Designing a small helical binder against a bacterial peroxiredoxin

A tryptophan in a surface loop was the most distinctive residue of the site chosen on this target, a bacterial thioredoxin-dependent peroxiredoxin. Enzymes of this family reduce peroxides. The starting design was a 91-residue helical minibinder, and each candidate was made from the best design so far and compared with it. All structures and effects on binding described here were a computer model's presumably reasonable guesses, and none was measured.

Target sequence: MLNETAPPFTLDATSGEKVVLSQLLGSFVVLIFYPANDTPTCNSQLAEMSLNTQEFLKLGAFIYGVNTASLAKSGEYCTRKRLNFPILHDNGGTVAKQYKAFTSWIGLNRRTVVVVDPQGRICFYEKGKPTAEKIIKCIESHHAAL

Starting binder sequence: MSDKEEVRKLFEELREKAKKVPPTPEARKKFGKEVLKEIYKLLKKILRERGEEKKLEEEVDVFEDAIEYIAKIPPEKFLKIDEKTVEKFLQ

Modelled complex:
């Protein structure tokens, strides 16, 4: 999906706001598609991203987790794990499917990180668990190229 | 036996096993692991015969998370892993 136009979305967030991708353009948007709340691997990935929230803020980047879980369940998870960014409720994985971040038969998100640039193009697309440093360096490089 | 019939037979077997799973976290986790392993094993066999095994490797990274997720729900509910979704994946 790298260099493609990011698929549009409107999703409700655990912060209580409605997040519309087109309204975030002009900034970077980091989307963390992850399989399930409260698994060891998801906890580790989201904790690392949460520890780096200030660095992303300095770069003008929004961060969102994306999962099929309800706002009530994901909100409880955010509070208990003290995550510094909201989780988007992607009912049925509709947005994850558009980002090729949904499993074919398991019915969970694939672990995938996507960064959308200020113009609405995908500038980072990696499956798995890229480090916050790798994501930050991508955003910094994109700033330097402007 | 067609791939569709093999999938159907596996889900019938898993459905019968689900009825016998004790209502404990340990038994539910064990059964959830068995469900994923058996489906994966069948899919691997079928896709290998087609030269498409790489299609399955893209989903292995979520298996640990899926096991932990399935262990949190009643056994009869995770047979909602849709037999038709598995069949569609093989098309």
């Amino acid at each position: 999906m790298l260099n493609e136009t990011a698929p549009p979305f409107t999703l409700d967030a655990t912060s209580g706001e409605k997040v519309v991708l087109s309204q975030l353009l002009g900034s970077f948007v980091v989307l963390i598609f992850y399989p399930a709340n409260d698994t060891p691997t998801c906890n580790s990935q989201l904790a690392e991203m949460s520890l780096n929230t200030q660095e992303f803020l300095k770069l003008g980047a929004f961060i969102y987790g994306v999962n099929t879980a309800s706002l009530a369940k994901s909100g409880e998870y955010c509070t208990r794990k003290r995550l510094n960014f909201p989780i988007l409720h992607d009912n049925g994985g509709t947005v994850a499917k558009q980002y090729k971040a949904f499993t074919s038969w398991i019915g969970l998100n694939r672990r995938t990180v996507v960064v959308v640039d200020p113009q609405g193009r995908i500038c980072f697309y990696e499956k798995g668990k890229p480090t916050a440093e790798k994501i930050i360096k991508c955003i910094e490089s994109h700033h330097a190229a402007l | 036996m067609s791939d569709k019939e093999e999938v159907r037979k596996l889900f019938e077997e898993l459905r019968e096993k689900a009825k016998k799973v004790p209502p404990t976290p340990e038994a539910r986790k064990k059964f959830g692991k068995e469900v994923l392993k058996e489906i994966y094993k069948l899919l691997k066999k079928i896709l290998r015969e087609r030269g498409e095994e790489k299609k399955l490797e893209e989903e292995v990274d979520v298996f640990e998370d899926a096991i932990e997720y399935i262990a949190k729900i009643p056994p009869e509910k995770f047979l909602k892993i849709d037999e038709k979704t598995v069949e569609k994946f093989l098309q």

The tryptophan was target W105, followed by the hydrophobic I106. In the starting model, binder L36, I39 and L43 from helix 2, F63 from helix 3, and T85, V86 and F89 from helix 4 gathered around W105. Helix 3 also ran along a second, more polar stretch of the target, from P35 to P40, near R111.

The first candidate was D65H, in binder helix 3. The aspartate had rested against target P35 and T39, donating or accepting a hydrogen bond at T39 and forming a salt bridge with R111. Summed up briefly, the prediction for D65H was much worse. The model could no longer place the binder with confidence, so there were no new contacts to read. Histidine is bulkier and has no negative charge to offer an arginine, which probably explained the loss. D65 stayed.

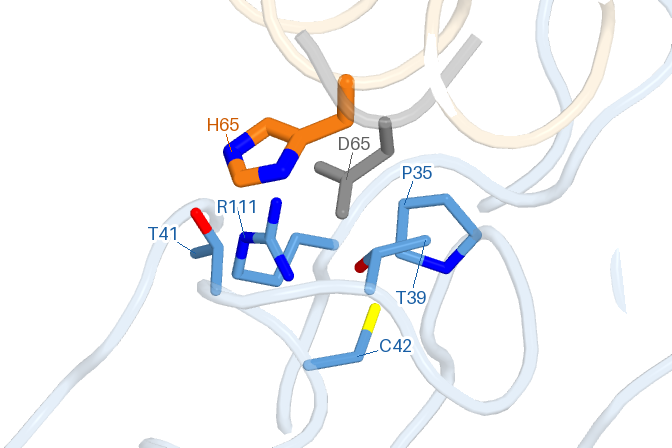
D65H laid onto the earlier design's pose near target P35, T39 and R111, with the old side chain gray, the new one orange and target residues blue. The close-ups each come from a single predicted structure, whose polar contacts are dashed; only those that persist from model to model count as bonds in the text.

Next came T85N, in helix 4, where the threonine had lain against target W105. Benchmarked against the best design so far, this candidate ranked higher for predicted binding. N85 kept the tryptophan contact and added a hydrogen bond to the backbone of target I106, while binder F89 lost touch with target S104. Loops often leave backbone groups free to pair, and the asparagine amide seemed well placed to reach one. T85N was carried forward.

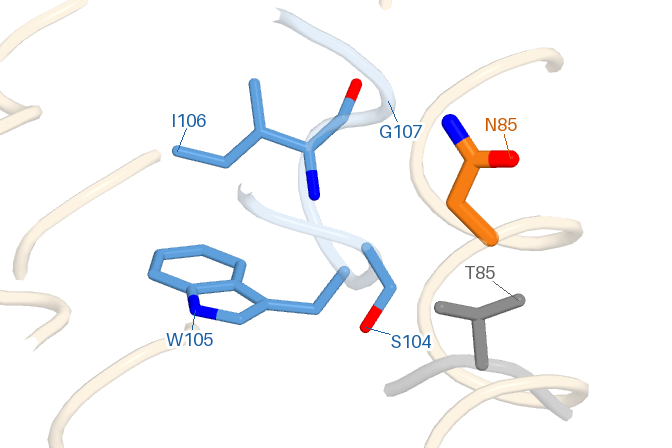
T85N beside target S104, W105, I106 and G107.

F89T replaced a phenylalanine in helix 4 that also touched target W105. Next to the best design so far, the candidate was expected to bind about equally well. T89 still met the tryptophan and formed a hydrogen bond to its backbone, and binder E68 picked up a contact with target P40. The new polar interaction may have made up for the smaller hydrophobic surface. With no net gain, F89 was retained.

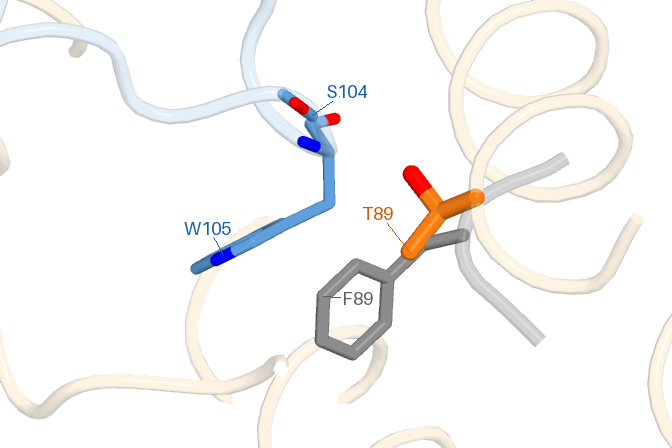
F89T beside target S104 and W105.

Y40F/I70F changed two binder positions together. Y40, in helix 2, had leaned on target W105, whereas I70, in helix 3, had made no consistent contact with the target. The predicted affinity marked an improvement over the best design so far. F40 remained against W105, F70 now reached target I106, and binder E68 gained contact with target P40. Removing a hydroxyl may have suited the nonpolar surroundings of the tryptophan, and the larger side chain at 70 may have covered more of the isoleucine. Neither substitution was tested alone, so the credit could not be divided. Both were kept.

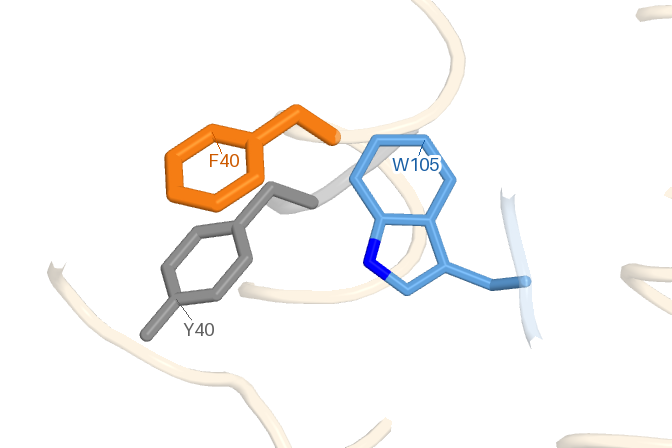
Y40F, one of the two substitutions, beside target W105.

K72E reversed a charge in helix 3. In the current model the lysine had donated a hydrogen bond to the backbone of target N37, although in the starting model its partner had been D38. The computed effect on binding was detrimental. E72 found no lasting partner, and a salt bridge that appeared between binder E59 and target R110 did not rescue the candidate. Glutamate cannot donate a hydrogen bond to a backbone carbonyl, and it may also have been repelled by the nearby D38. The lysine was left in place.

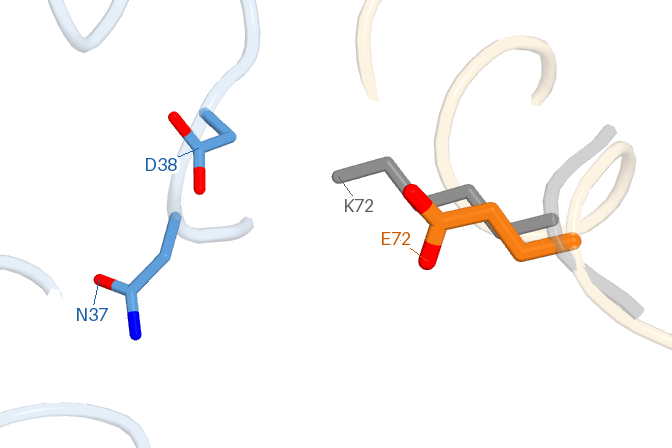
K72E near target N37 and D38.

D65S/F89Y altered both halves of the interface. Binder D65 had engaged target P35, T39 and R111, and binder F89 had touched W105. In a word, the prediction was worse. S65 kept only the contact with P35, while Y89 stayed against the tryptophan. Losing the hydrogen bond and salt bridge at 65 was the likelier cause, consistent with the histidine result, but a cost from the tyrosine could not be excluded. Neither substitution was adopted.

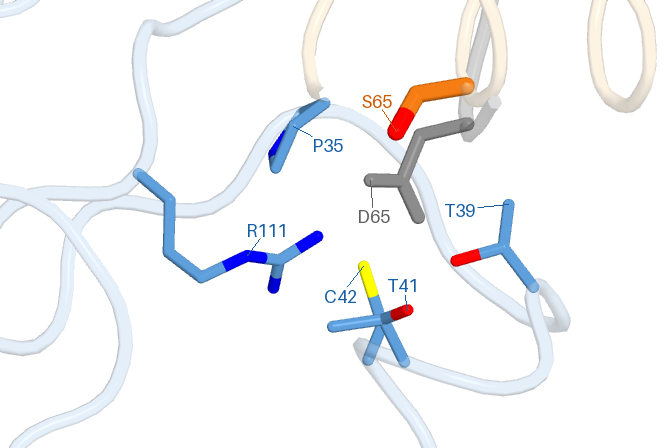
D65S, one of the two substitutions, near target P35, T39 and R111.

F40L exchanged the helix 2 ring beside target W105 for an aliphatic side chain. Set against the best design so far, it ranked lower for modelled binding. L40 still touched W105, so the contacts alone did not explain the decline. A plausible reading was that an aromatic ring filled this space, or met the indole, more fully than leucine could. F40 remained.

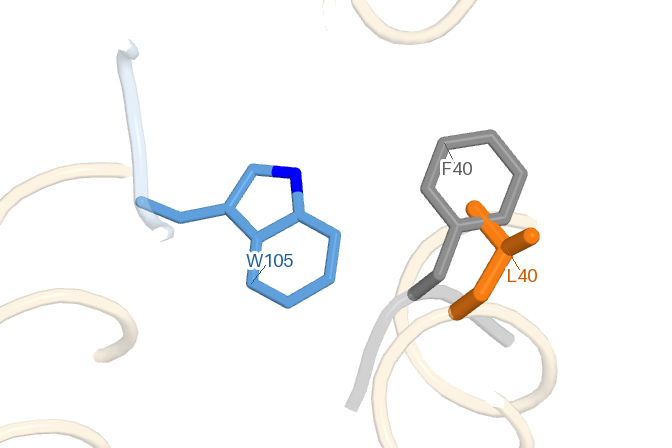
F40L beside target W105.

F89I put a branched side chain in place of the helix 4 phenylalanine that met target W105. This candidate was predicted to bind less well than the best design so far. I89 touched both S104 and W105, and binder E59 gained hydrogen bonds to target S104, but binder N85 lost its bond to the I106 backbone. The isoleucine may have nudged the loop into a less favorable fit. Branching alone was an unlikely explanation, since threonine had been tolerated here in an earlier design. The substitution was dropped.

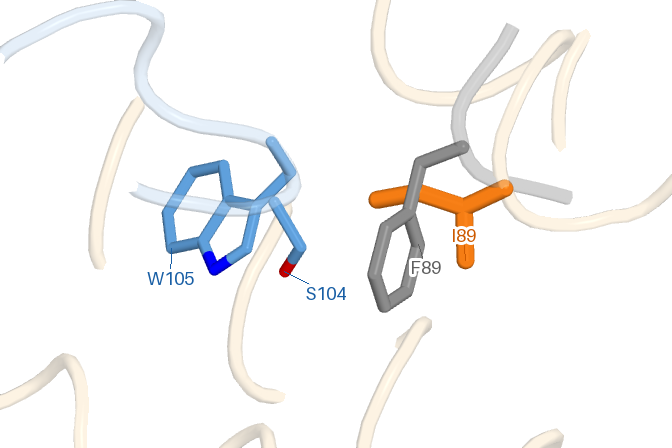
F89I beside target S104 and W105.

E57K reversed a charge in the binder loop between helices 2 and 3, where the glutamate had lain against target R110 and formed a salt bridge with it. The predicted affinity showed no real departure from the best design so far. K57 only grazed the arginine, but binder E59 took over the salt bridge. A neighboring acid could apparently stand in, which may be why this reversal cost so little. E57 was kept.

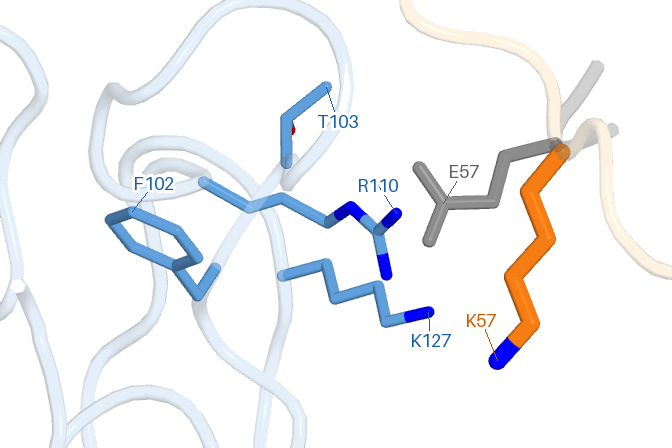
E57K near target F102, T103, R110 and K127.

F40W/E68Y introduced two large aromatic side chains. Binder F40 had touched target W105, and binder E68, in helix 3, had rested on target T39 and P40. The modelled effect on binding was roughly neutral. W40 and Y68 kept the same partners as the residues they replaced. Either both were tolerated without adding much, or a gain at one position offset a loss at the other. The pair was not carried forward.

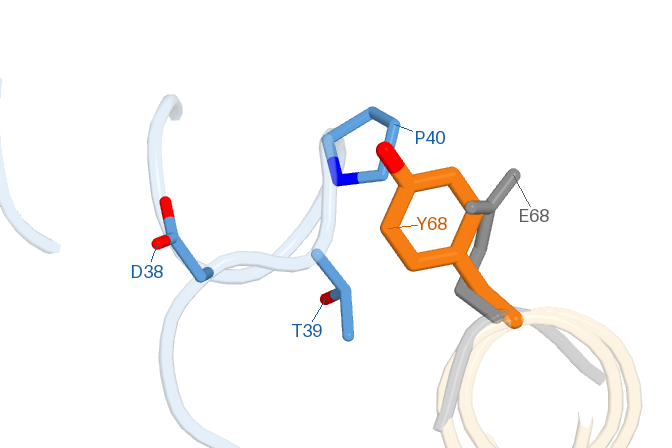
E68Y, one of the two substitutions, near target D38, T39 and P40.

L43F enlarged a helix 2 residue that sat against target W105. If the prediction had to be put in two words, they would be far worse. F43 still touched the tryptophan, but binder L56 lost its contact with it, and binder N85 lost its bond to the I106 backbone. Binder E58 paired with target K127, and binder E59 with W105 and R110, without making up the difference. The ring had probably crowded the pocket and disturbed how the tryptophan sat in it. L43 stayed.

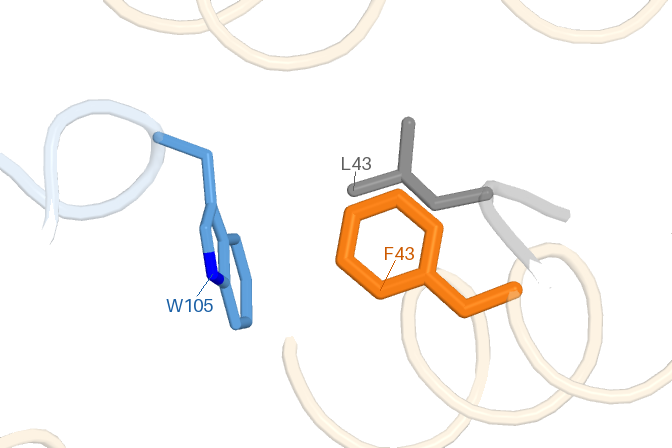
L43F beside target W105.

N85Q lengthened by one carbon the helix 4 amide that had touched target W105 and bonded to the I106 backbone. Measured only within the model, it ranked below the best design so far for predicted binding. Q85 merely brushed S104 and W105, and the backbone bond was gone, although binder E58 and E59 gained polar contacts with target K127 and W105, respectively. The same chemical group evidently needed the right reach to be useful. The asparagine was retained.

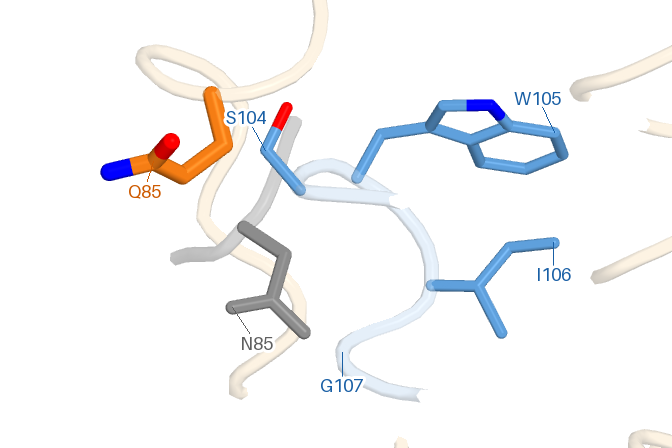
N85Q beside target S104, W105, I106 and G107.

L36W replaced a helix 2 leucine that, in the current model, lay against target I106. Next to the best design so far, the candidate was expected to bind worse. W36 touched both W105 and I106, binder F70 reached target L108, and binder E59 formed a salt bridge with target R110. These added contacts did not account for the outcome. The indole may simply have been too large to fit without strain, and L36 was kept.

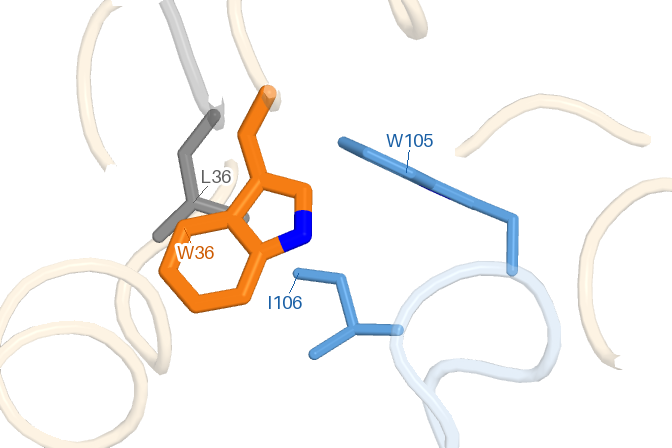
L36W beside target W105 and I106.

D82L swapped a charged residue in helix 4 for a hydrophobic one. The aspartate had made only glancing contact with target I106. The computed affinity was an improvement over the best design so far. L82 settled against I106, joining binder L36, F63 and F70 around it. A carboxylate offers little to an isoleucine, so leucine probably helped by extending the nonpolar cover over that residue. D82L was carried forward.

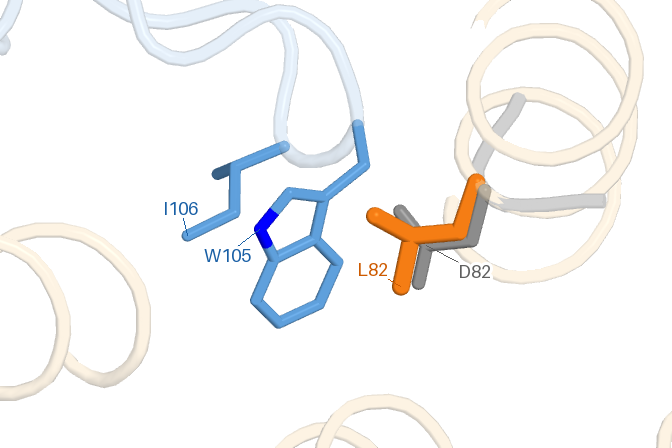
D82L beside target W105 and I106.

F89L returned to the helix 4 phenylalanine bordering target W105. Its predicted effect on binding was about neutral. L89 scarcely reached the tryptophan, and binder N85 lost its bond to the I106 backbone. That bond had also vanished with F89I, so its loss alone could not explain why isoleucine had fared worse, although the new L82 might have cushioned the change here. F89 stayed.

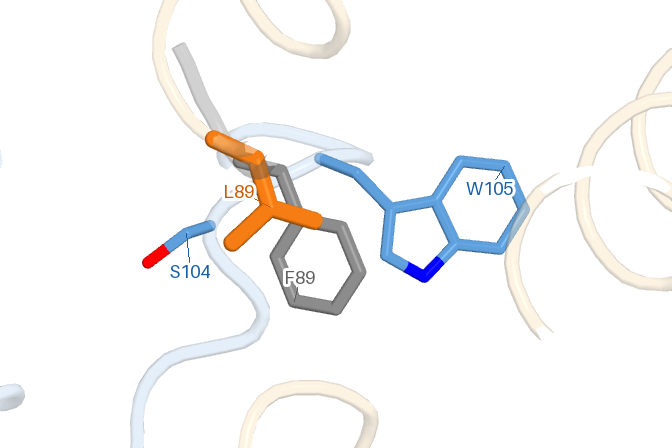
F89L beside target S104 and W105.

N85A removed the helix 4 amide, which had lain against target W105 while bonding to the I106 backbone. In short, the prediction was much worse. A85 touched W105 and I106 but could not form the side-chain hydrogen bond, and the binder shifted on the target. Binder L36, I39 and F40 all lost contact with W105, while binder E68 gained hydrogen bonds to target T39 and T41. The asparagine had probably helped hold the loop in register with the pocket, perhaps through its shape as well as its bond. The substitution was discarded.

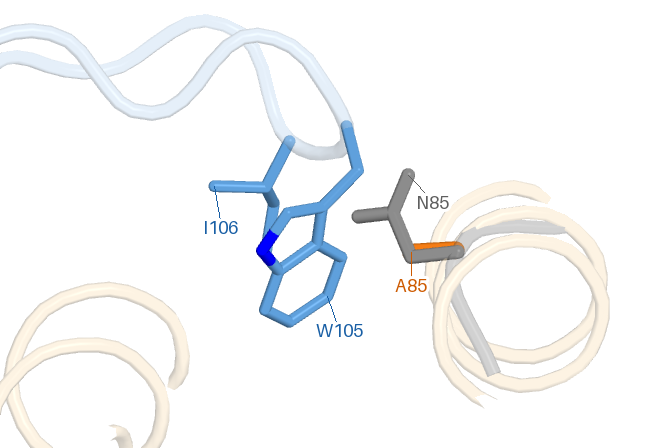
N85A near target W105 and I106, with the old binder laid onto the new pose.

The best design overall carried Y40F/I70F/D82L/T85N. Its predicted binding was far better than that of the starting design, and its interface was modelled with confidence.

Final binder sequence: MSDKEEVRKLFEELREKAKKVPPTPEARKKFGKEVLKEIFKLLKKILRERGEEKKLEEEVDVFEDAIEYFAKIPPEKFLKILEKNVEKFLQ

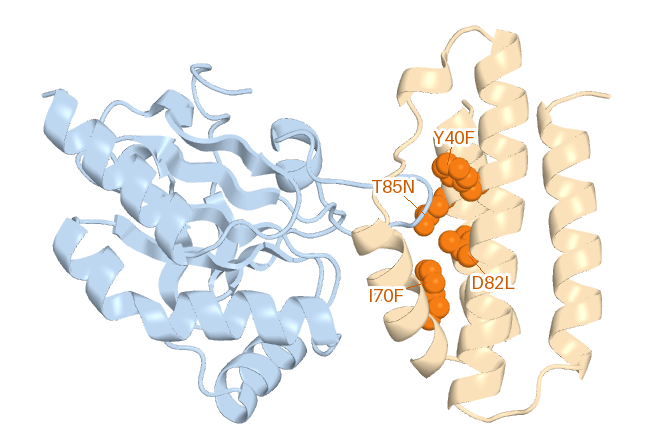
The whole final complex, with the target pale blue, the binder pale orange and the side chains that differ from the start as orange spheres.

The predictions favored, above all, a close hydrophobic fit around target W105 and I106. Binder L36, I39, F40, L43, L56, F63, V86 and F89 lined the tryptophan, while L36, F63, F70 and L82 covered the isoleucine. Size mattered, with an aromatic ring preferred at 40, leucine preferred to larger rings at 36 and 43, and leucine preferred to aspartate at 82. At 85, asparagine did best, reaching the I106 backbone where glutamine and alanine did not. Position 89 was more forgiving, though nothing tried there outdid phenylalanine.

On the polar side, the predictions favored aspartate at binder 65, facing target T39 and R111, and lysine at binder 72, facing the backbone of target N37 and D38. Target R110 appeared able to take its acidic partner from more than one position in the binder loop. The changes to avoid were removing the acid at 65, reversing the charge at 72, crowding the tryptophan pocket, and lengthening or removing the amide at 85.